User: What surface of ribonuclease HII from Fokinia does this nanobody cover?

Target: MILPNNEIERQYKTRTVIGADECGVGSLVGPVVSAAVVYDERLLSLSINDSKKLSAKKREVIYEALMNLEVEYAVGAASIDEIEKLNILNAAKLSMQRAIKMLQSPNCVTLIDGNRTIEVLDATVIPIVKGDTKSVTIAAASIIAKVTRDTIIQHMSSRYSGYKLEQNMGYATKYHIDALRRNGSTQYHRKCMLKKVLCYT

Starting nanobody: QVQLVESGGGLVQAGGSLRLSCAASGIKRWGLFMAWYRQDPGKQRALVARIIFEIFIDYDDSVKGRFTISRDNAKNTVHLQMNSLKPEDTAVYYCNAVRGRSGGNYWGQGTQVTVSS

In silico complex, binder last:
């Protein structure tokens, strides 16, 4: 079993290394949320895996451990309205920029998950393909983004029953699509993303 | 250890305003999911307002448009601006901070708000 490690981070040993990731691009509900984390060698002790490979309970345990270590991090988001105005891809970029800007300094190198860079003023940003499986810092960011977004969706679910948002986290499961057809969308739905999923089934 | 200290409560006439503040210590400001709850005599605490990382703000329907929650990450504080106060707003108000998905890990001691007619 191979866990994310610090091999990439070690290449920049005279600089502050930041890892960042986003959550919720494919969801029909709520904001897209990004997190940025400052590399800290203590991250290696937490056995952090890709957030998608962890149970919700294990993600919560790692999240609490990150908070107890007091790792330096930031969270950024793009609202439903911003997703509607910009589209999901540009909203995801905006959420990432917001998270990174809170932590960046002239001596920083920022590793982001994915194959495309983003522009952040006065920052060095390096895309790492499948970075959340390679970089412990990106993996930590993926946990923080996921736990934060899931918490927001759970609060939204308390206002609108019948969609099982607390289970699907806004993603287009069969039950969620069926509920949309029966009950329509809510104020928390990303209306710009509903046309495609409702037309094909 | 995490400590939450509320302030800003008191006695005010109907139609008046109060600003509640909650200072958190023992927690990094970036890790808090913060809320205000109220407790009426003989009842369980009820949510008034919640703020998650400045990203998501949720209000009880009875206070929408009158109350505003905000936070100051530099000072690790959360505020509740209470305008157009009514006698039914009289309660003990509690600051709450939560980590992760659990529904309330840390509570303040409460601050009394009394709205006279």
């Amino acid at each position: 079993m191979i866990l994310p490690n610090n091999e990439i981070e070690r290449q920049y040993k005279t600089r502050t290394v930041i890892g960042a990731d986003e959550c919720g691009v494919g969801s029909l509900v709520g904001p897209v949320v990004s997190a940025a984390v400052v590399y800290d060698e203590r991250l290696l002790s937490l056995s952090i895996n890709d957030s998608k490979k962890l149970s919700a309970k294990k993600r919560e345990v790692i999240y609490e451990a990150l908070m107890n270590l007091e790792v330096e991090y930031a969270v950024g988001a793009a609202s439903i309205d911003e997703i509607e105005k910009l589209n999901i891809l540009n909203a995801a970029k905006l959420s990432m920029q917001r998270a990174i800007k809170m932590l960046q300094s002239p001596n920083c190198v920022t590793l982001i998950d994915g194959n495309r860079t983003i522009e952040v003023l006065d920052a060095t940003v390096i895309p790492i393909v499948k970075g959340d499986t390679k970089s412990v810092t990106i993996a930590a960011a993926s946990i923080i983004a996921k736990v934060t977004r899931d918490t927001i969706i759970q609060h939204m679910s308390s206002r609108y029953s019948g969609y099982k948002l607390e289970q699907n986290m806004g993603y287009a499961t069969k039950y969620h699509i069926d509920a949309l057809r029966r009950n329509g969308s809510t104020q928390y739905h990303r209306k710009c993303m509903l046309k495609k999923v409702l037309c094909y089934t | 250890q995490v400590q939450l200290v509320e302030s800003g409560g008191g006695l005010v006439q109907a139609g008046g305003s109060l600003r509640l503040s909650c200072a958190a210590s023992g927690i990094k400001r970036w890790g808090l999911f913060m809320a205000w709850y109220r407790q009426d005599p003989g009842k369980q605490r009820a949510l008034v307002a919640r703020i998650i990382f400045e990203i998501f703000i949720d209000y009880d329907d009875s206070v929408k448009g009158r109350f505003t929650i905000s936070r100051d990450n530099a000072k690790n504080t959360v505020h509740l601006q209470m305008n157009s106060l009514k006698p039914e707003d009289t309660a003990v108000y509690y600051c709450n901070a939560v980590r992760g998905r659990s529904g309330g890990n840390y509570w303040g001691q409460g601050t009394q708000v009394t709205v006279s007619s």

Advisor: It lies across neighboring helices and the strands beside them, a patch with both greasy and charged side chains. Every structure and outcome here comes from a prediction model, with no binding measured. Numbering is sequential along each chain, rather than by an antibody scheme.

User: The first mutant is R99K, in the nanobody's CDR3. The arginine rests on the target's M67 and hydrogen-bonds to N68. What happens?

Advisor: The mutation is computed to be neutral, so the start remains the running best. Lysine only grazes the target's E64 and N68, suggesting that the hydrogen bond is dispensable.

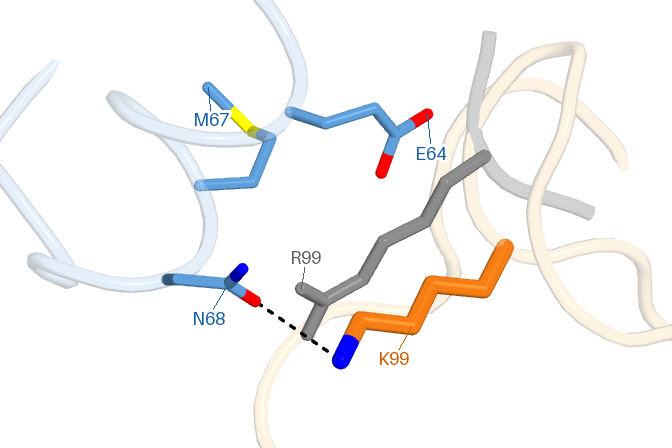
R99K near the target's E64, M67 and N68, with the old side chain gray, the new orange and target residues blue. Dashes in these pictures mark polar contacts in a single prediction; the text goes by what most predictions agree on, which may be fewer bonds.

User: What about I55L in CDR2, where isoleucine touches the target's P31, V75, A77 and I152?

Advisor: By the model, this mutant is about as likely to bind, and it is set aside. Leucine keeps only A77, though a new bond between the binder's R99 and the target's Y63 may compensate.

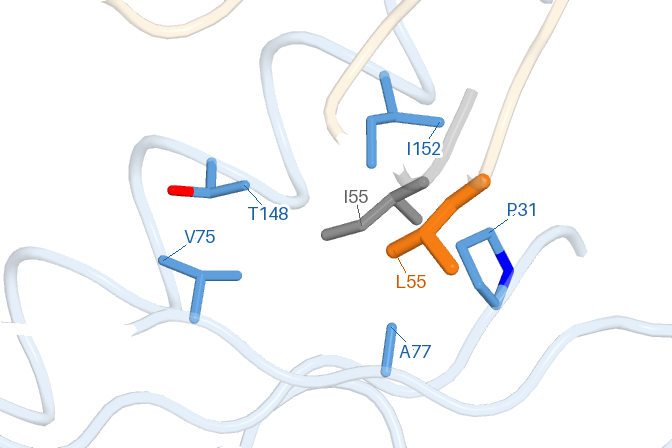
I55L with the target's P31, V75, A77 and I152.

User: The binder's F53 lies against the target's Y73, V75 and T148. How does F53M fare?

Advisor: No real change is predicted, and phenylalanine stays. Methionine loses Y73 but still reaches V75 and T148, so a flexible hydrophobic chain seems adequate.

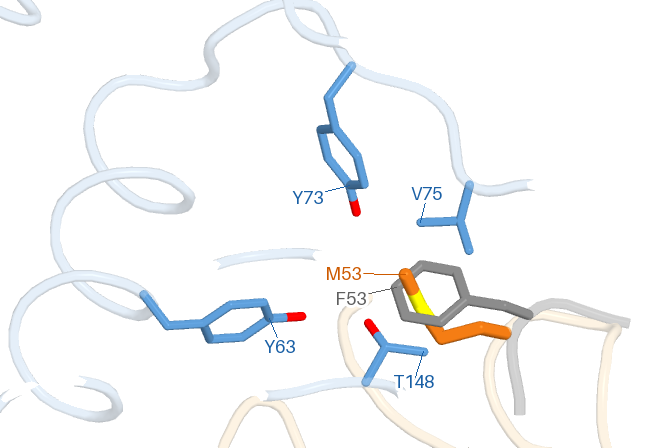
F53M beside the target's Y73, V75 and T148.

User: S102 in CDR3 has no steady contact with the target. And S102F?

Advisor: It is computed to be favorable and becomes the running best. The ring settles against the target's A56, K57 and E60, while its backbone hydrogen-bonds to E60. It probably covers helix surface that serine left open, including the nonpolar stems of those charged residues.

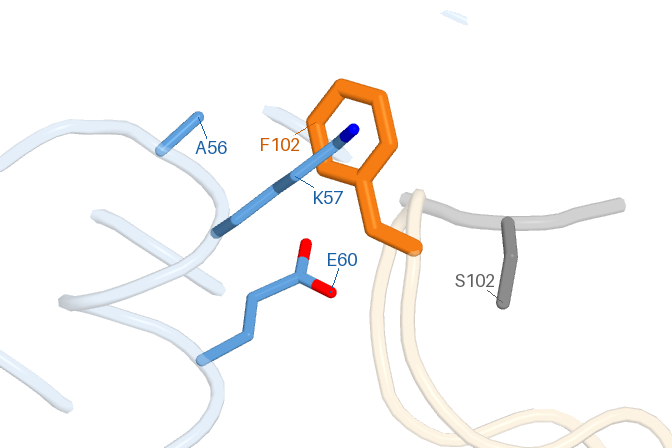
S102F with the target's A56, K57 and E60, the old binder overlaid on the new pose.

User: The binder's R99 now lies along the target's Y63, E64 and M67. What does R99F do?

Advisor: The mutant is far less likely to bind, by the model, and is dropped. Phenylalanine hardly reaches E64, the pose shifts, and the binder's F33 and I52 leave the target's T151. Since lysine was tolerated earlier, this site likely suits a long, flexible, positive chain.

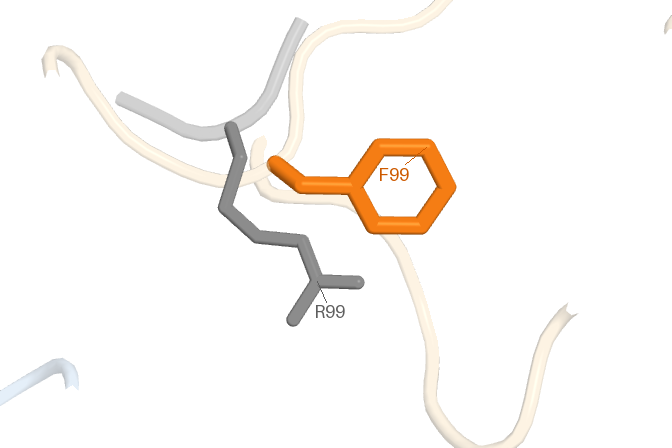
R99F, with the old binder overlaid on the new pose.

User: R50 in CDR2 touches the target's H155 and hydrogen-bonds to it. What comes of R50P?

Advisor: The model finds this mutant more likely to bind, so proline joins F102 in the running best. It touches H155 without the hydrogen bond, and the binder's L32 gains the target's T151. Proline may stiffen the start of CDR2, but the contacts don't settle the reason.

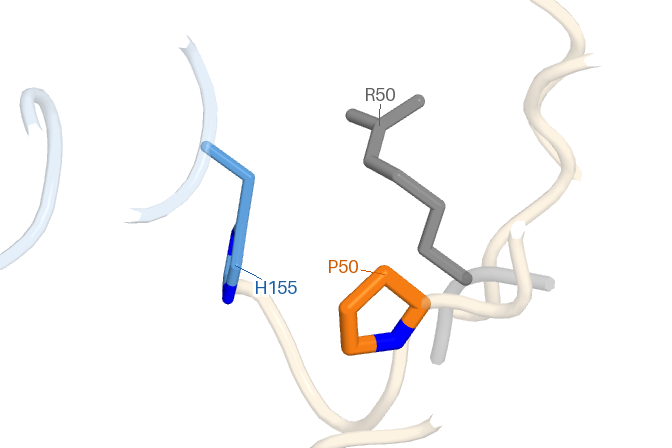
R50P next to the target's H155.

User: And K28T in CDR1, where lysine forms a salt bridge with the target's E70?

Advisor: That is computed to be unfavorable, so lysine stays. Threonine still touches E70 but cannot pair with its charge, which probably explains the cost.

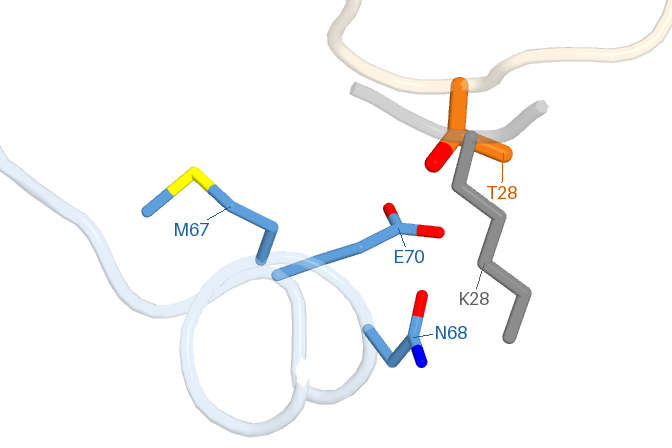
K28T near the target's M67, N68 and E70.

User: The binder's I52 sits against the target's T151 and I152. How about I52Q?

Advisor: By the model, it is less likely to bind and is left behind. Glutamine merely brushes T148, T151 and I152. Its longer, polar side chain seems a poor match for this largely nonpolar spot.

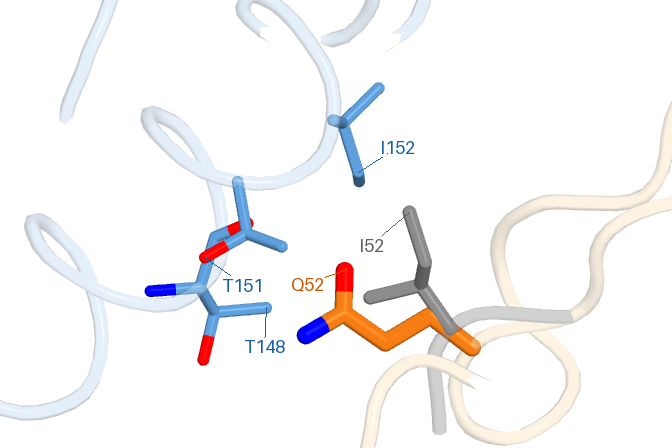
I52Q with the target's T148, T151 and I152.

User: R29 in CDR1 touches the target's E70 and Y73 and hydrogen-bonds to the backbone of V71. What does R29F give?

Advisor: This mutation is computed to be favorable and is carried into the running best. Phenylalanine makes no steady contact itself. However, the backbone of the binder's G31 now hydrogen-bonds to the target's Y63 and Y73, and the binder's F33 meets Y63, so the benefit may come from reseating the loop.

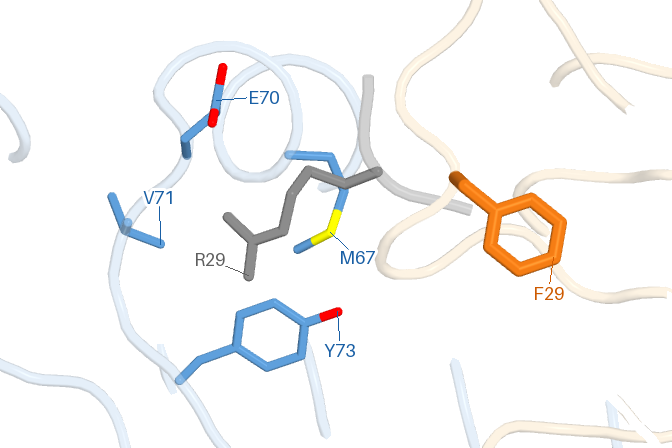
R29F near the target's M67, E70, V71 and Y73.

User: G100 in CDR3 only skims the target's E60, V147 and T151. What follows from G100D?

Advisor: A strongly unfavorable result is computed, and glycine stays. Aspartate presses against E60, placing like charges together. The binder's F102 loses its backbone bond to E60, and R101 lets go of the target's E166 and M169. Repulsion and added bulk probably disturb the loop.

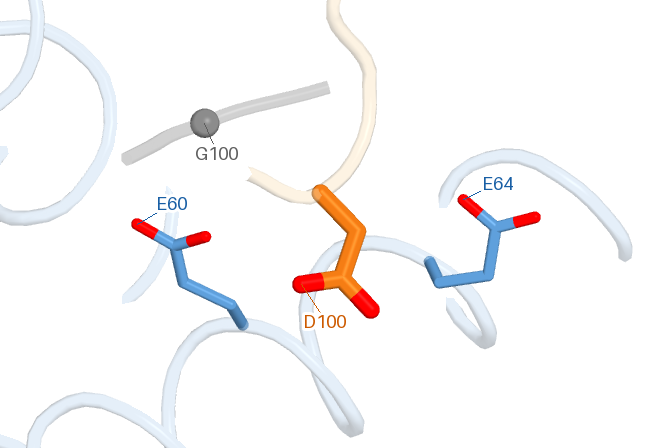
G100D with the target's E60 and E64, the old binder overlaid on the new pose.

User: Back at the binder's I52, still against the target's T151 and I152, what about I52T?

Advisor: It is computed to be neutral and is not adopted. Threonine keeps I152. Being compact and branched like isoleucine, it may fit where glutamine does not, despite its polar hydroxyl.

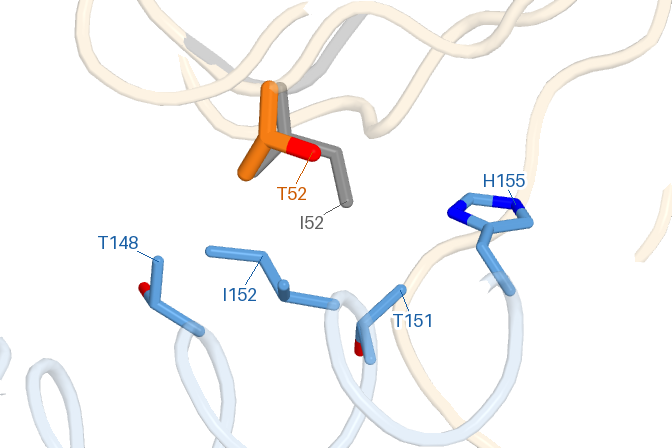
I52T among the target's T148, T151, I152 and H155.

User: The binder's I55 now contacts the target's V33, V75, G76 and A77. How does I55L fare in this setting?

Advisor: Here the mutant is less likely to bind, by the model, so isoleucine remains. Leucine misses V33, and the binder's D58 loses its packing with the target's Y188. The same swap was neutral earlier, so shape apparently matters more in the present arrangement.

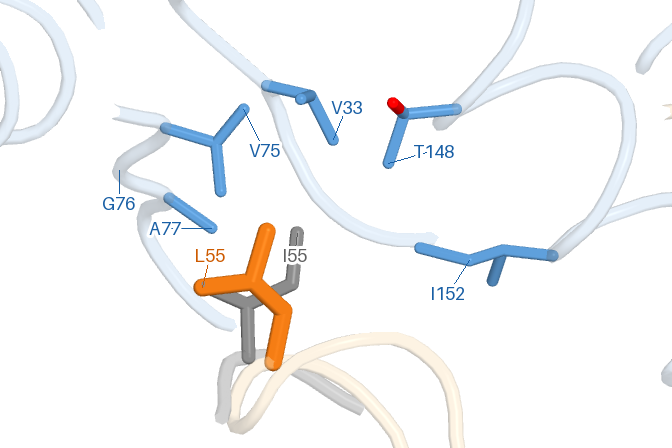
I55L with the target's V33, V75, G76 and A77.

User: The binder's Y59 hydrogen-bonds through its backbone to the target's R159. And Y59L?

Advisor: The prediction hardly moves, and the running best stands. Leucine has little contact with R159, but the backbone of the binder's D58 picks up a bond to it, perhaps replacing the lost one.

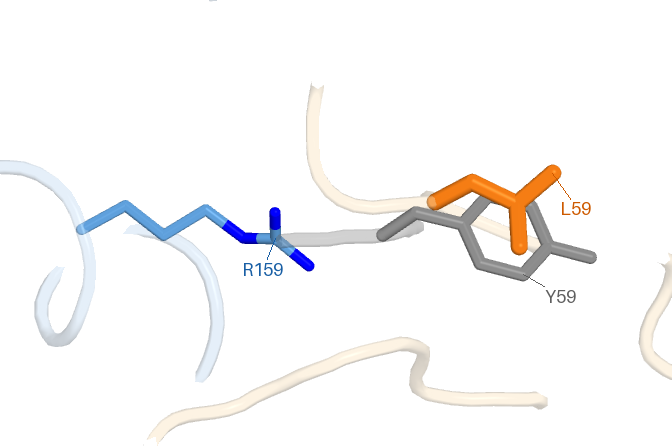
Y59L beside the target's R159.

User: What about V98Q in CDR3, where valine just brushes the target's T151?

Advisor: By the model, binding is neither more nor less likely, so valine stays. Glutamine adds a hydrogen bond to the target's Q154, which may only repay the cost of displacing water.

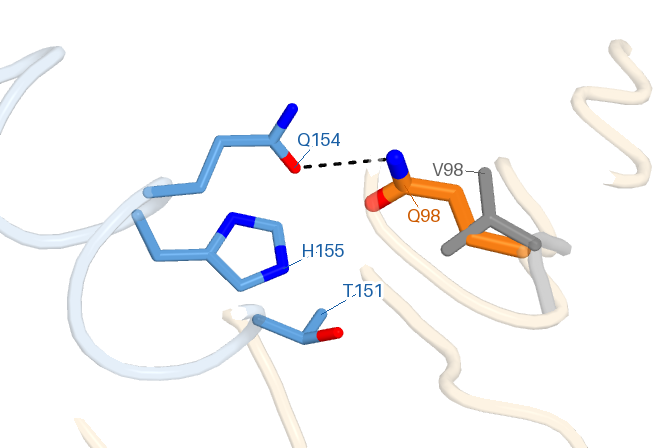
V98Q near the target's T151, Q154 and H155.

User: The binder's F102 covers the target's A56, K57 and E60, with a backbone bond to E60. What does F102I do?

Advisor: It is computed to be highly unfavorable and is discarded. Isoleucine touches K57 and E60 but misses A56. The backbone bonds from binder positions 102 and 103 to E60 disappear, as do R101's contacts with the target's E166 and M169. The smaller, branched chain seems unable to hold CDR3 in place.

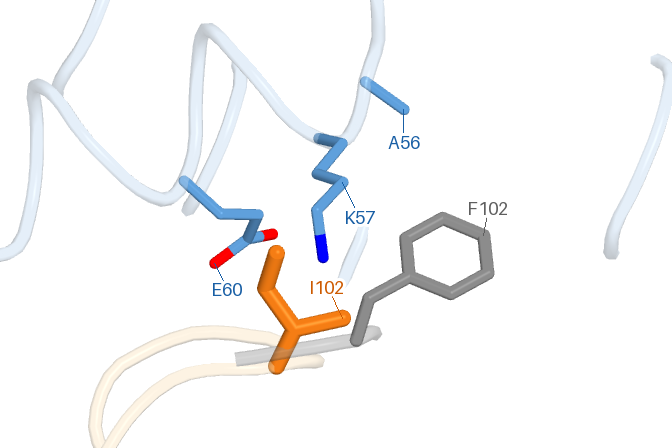
F102I with the target's A56, K57 and E60.

User: F33 in CDR1 nestles among the target's Y63, V147, T148 and T151. How does F33V turn out?

Advisor: This mutant is much less likely to bind, by the model, and phenylalanine is retained. Valine touches only T151 and H155, and is probably too short to span the gap between the helices.

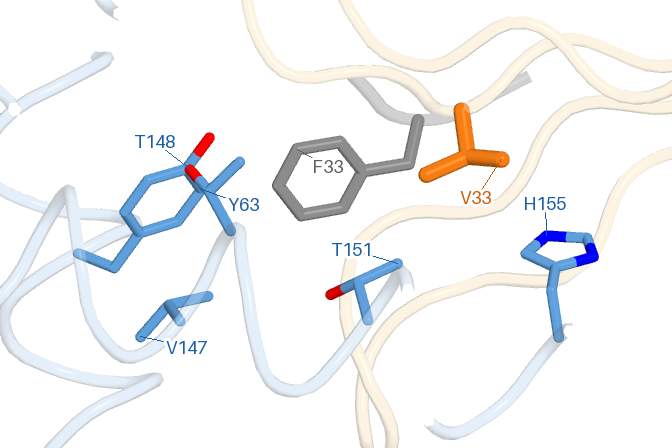
F33V with the target's Y63, V147, T148, T151 and H155.

User: The backbone of the binder's G31 hydrogen-bonds to the target's Y63 and Y73. What about G31F?

Advisor: The computed effect is sharply unfavorable, so glycine remains. Phenylalanine keeps the Y63 bond and reaches the target's M67, but the Y73 bond goes and the binder's R99 loses Y63 and M67. The ring likely crowds its neighbor out.

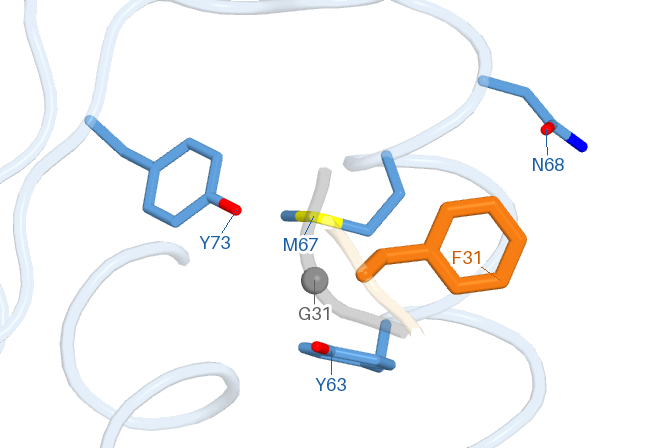
G31F near the target's Y63, M67, N68 and Y73.

User: And F102L, replacing the binder's ring against the target's A56, K57 and E60?

Advisor: By the model, it is far less likely to bind, and it is not kept. Leucine touches A56 and E60 and makes backbone bonds to K57 and E60, yet no longer packs against K57. Together with isoleucine, this suggests that hydrophobicity alone cannot replace the broad, flat ring.

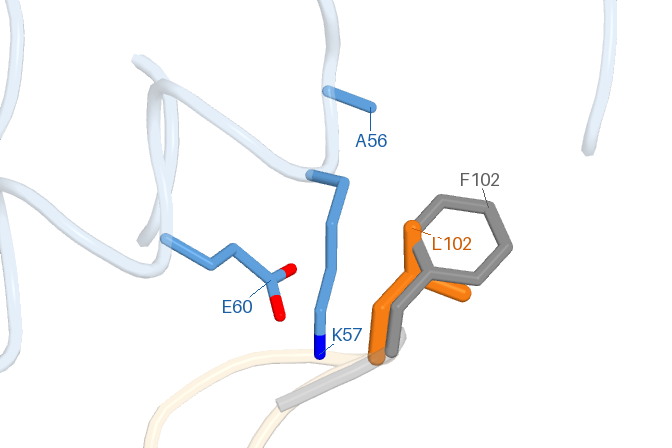
F102L beside the target's A56, K57 and E60.

User: Which design is best overall, and what does this target want?

Advisor: The best combines S102F, R50P and R29F. By the model, it is far more likely to bind than the start, and its interface is confidently predicted.

Final nanobody: QVQLVESGGGLVQAGGSLRLSCAASGIKFWGLFMAWYRQDPGKQRALVAPIIFEIFIDYDDSVKGRFTISRDNAKNTVHLQMNSLKPEDTAVYYCNAVRGRFGGNYWGQGTQVTVSS

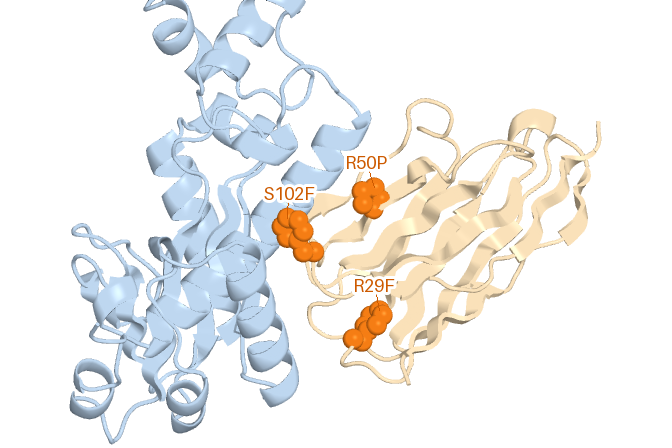
The final complex, with the target pale blue, the binder pale orange and the changed side chains as orange spheres.

The predictions favor aromatic rings at binder position 102, over the target's A56, K57 and E60, and at 33, between its Y63 and T151. In CDR2 they favor proline at 50, a compact branched residue at 52, a sizeable hydrophobic one at 53 and isoleucine at 55, covering the target's strands and the helix bearing I152 and H155. Phenylalanine at 29 appears to help indirectly.

Around that core, they favor positive side chains at binder positions 28 and 99, facing the target's E70 and E64. The binder's D58 and D60 pair with the target's R159, though neither was varied. Glycine is preferred at 31 and 100, where the loops run close to the target. The changes predicted to cost most are a ring at 31 or 99, an acid at 100 beside the target's E60, and a smaller aliphatic side chain at 33 or 102.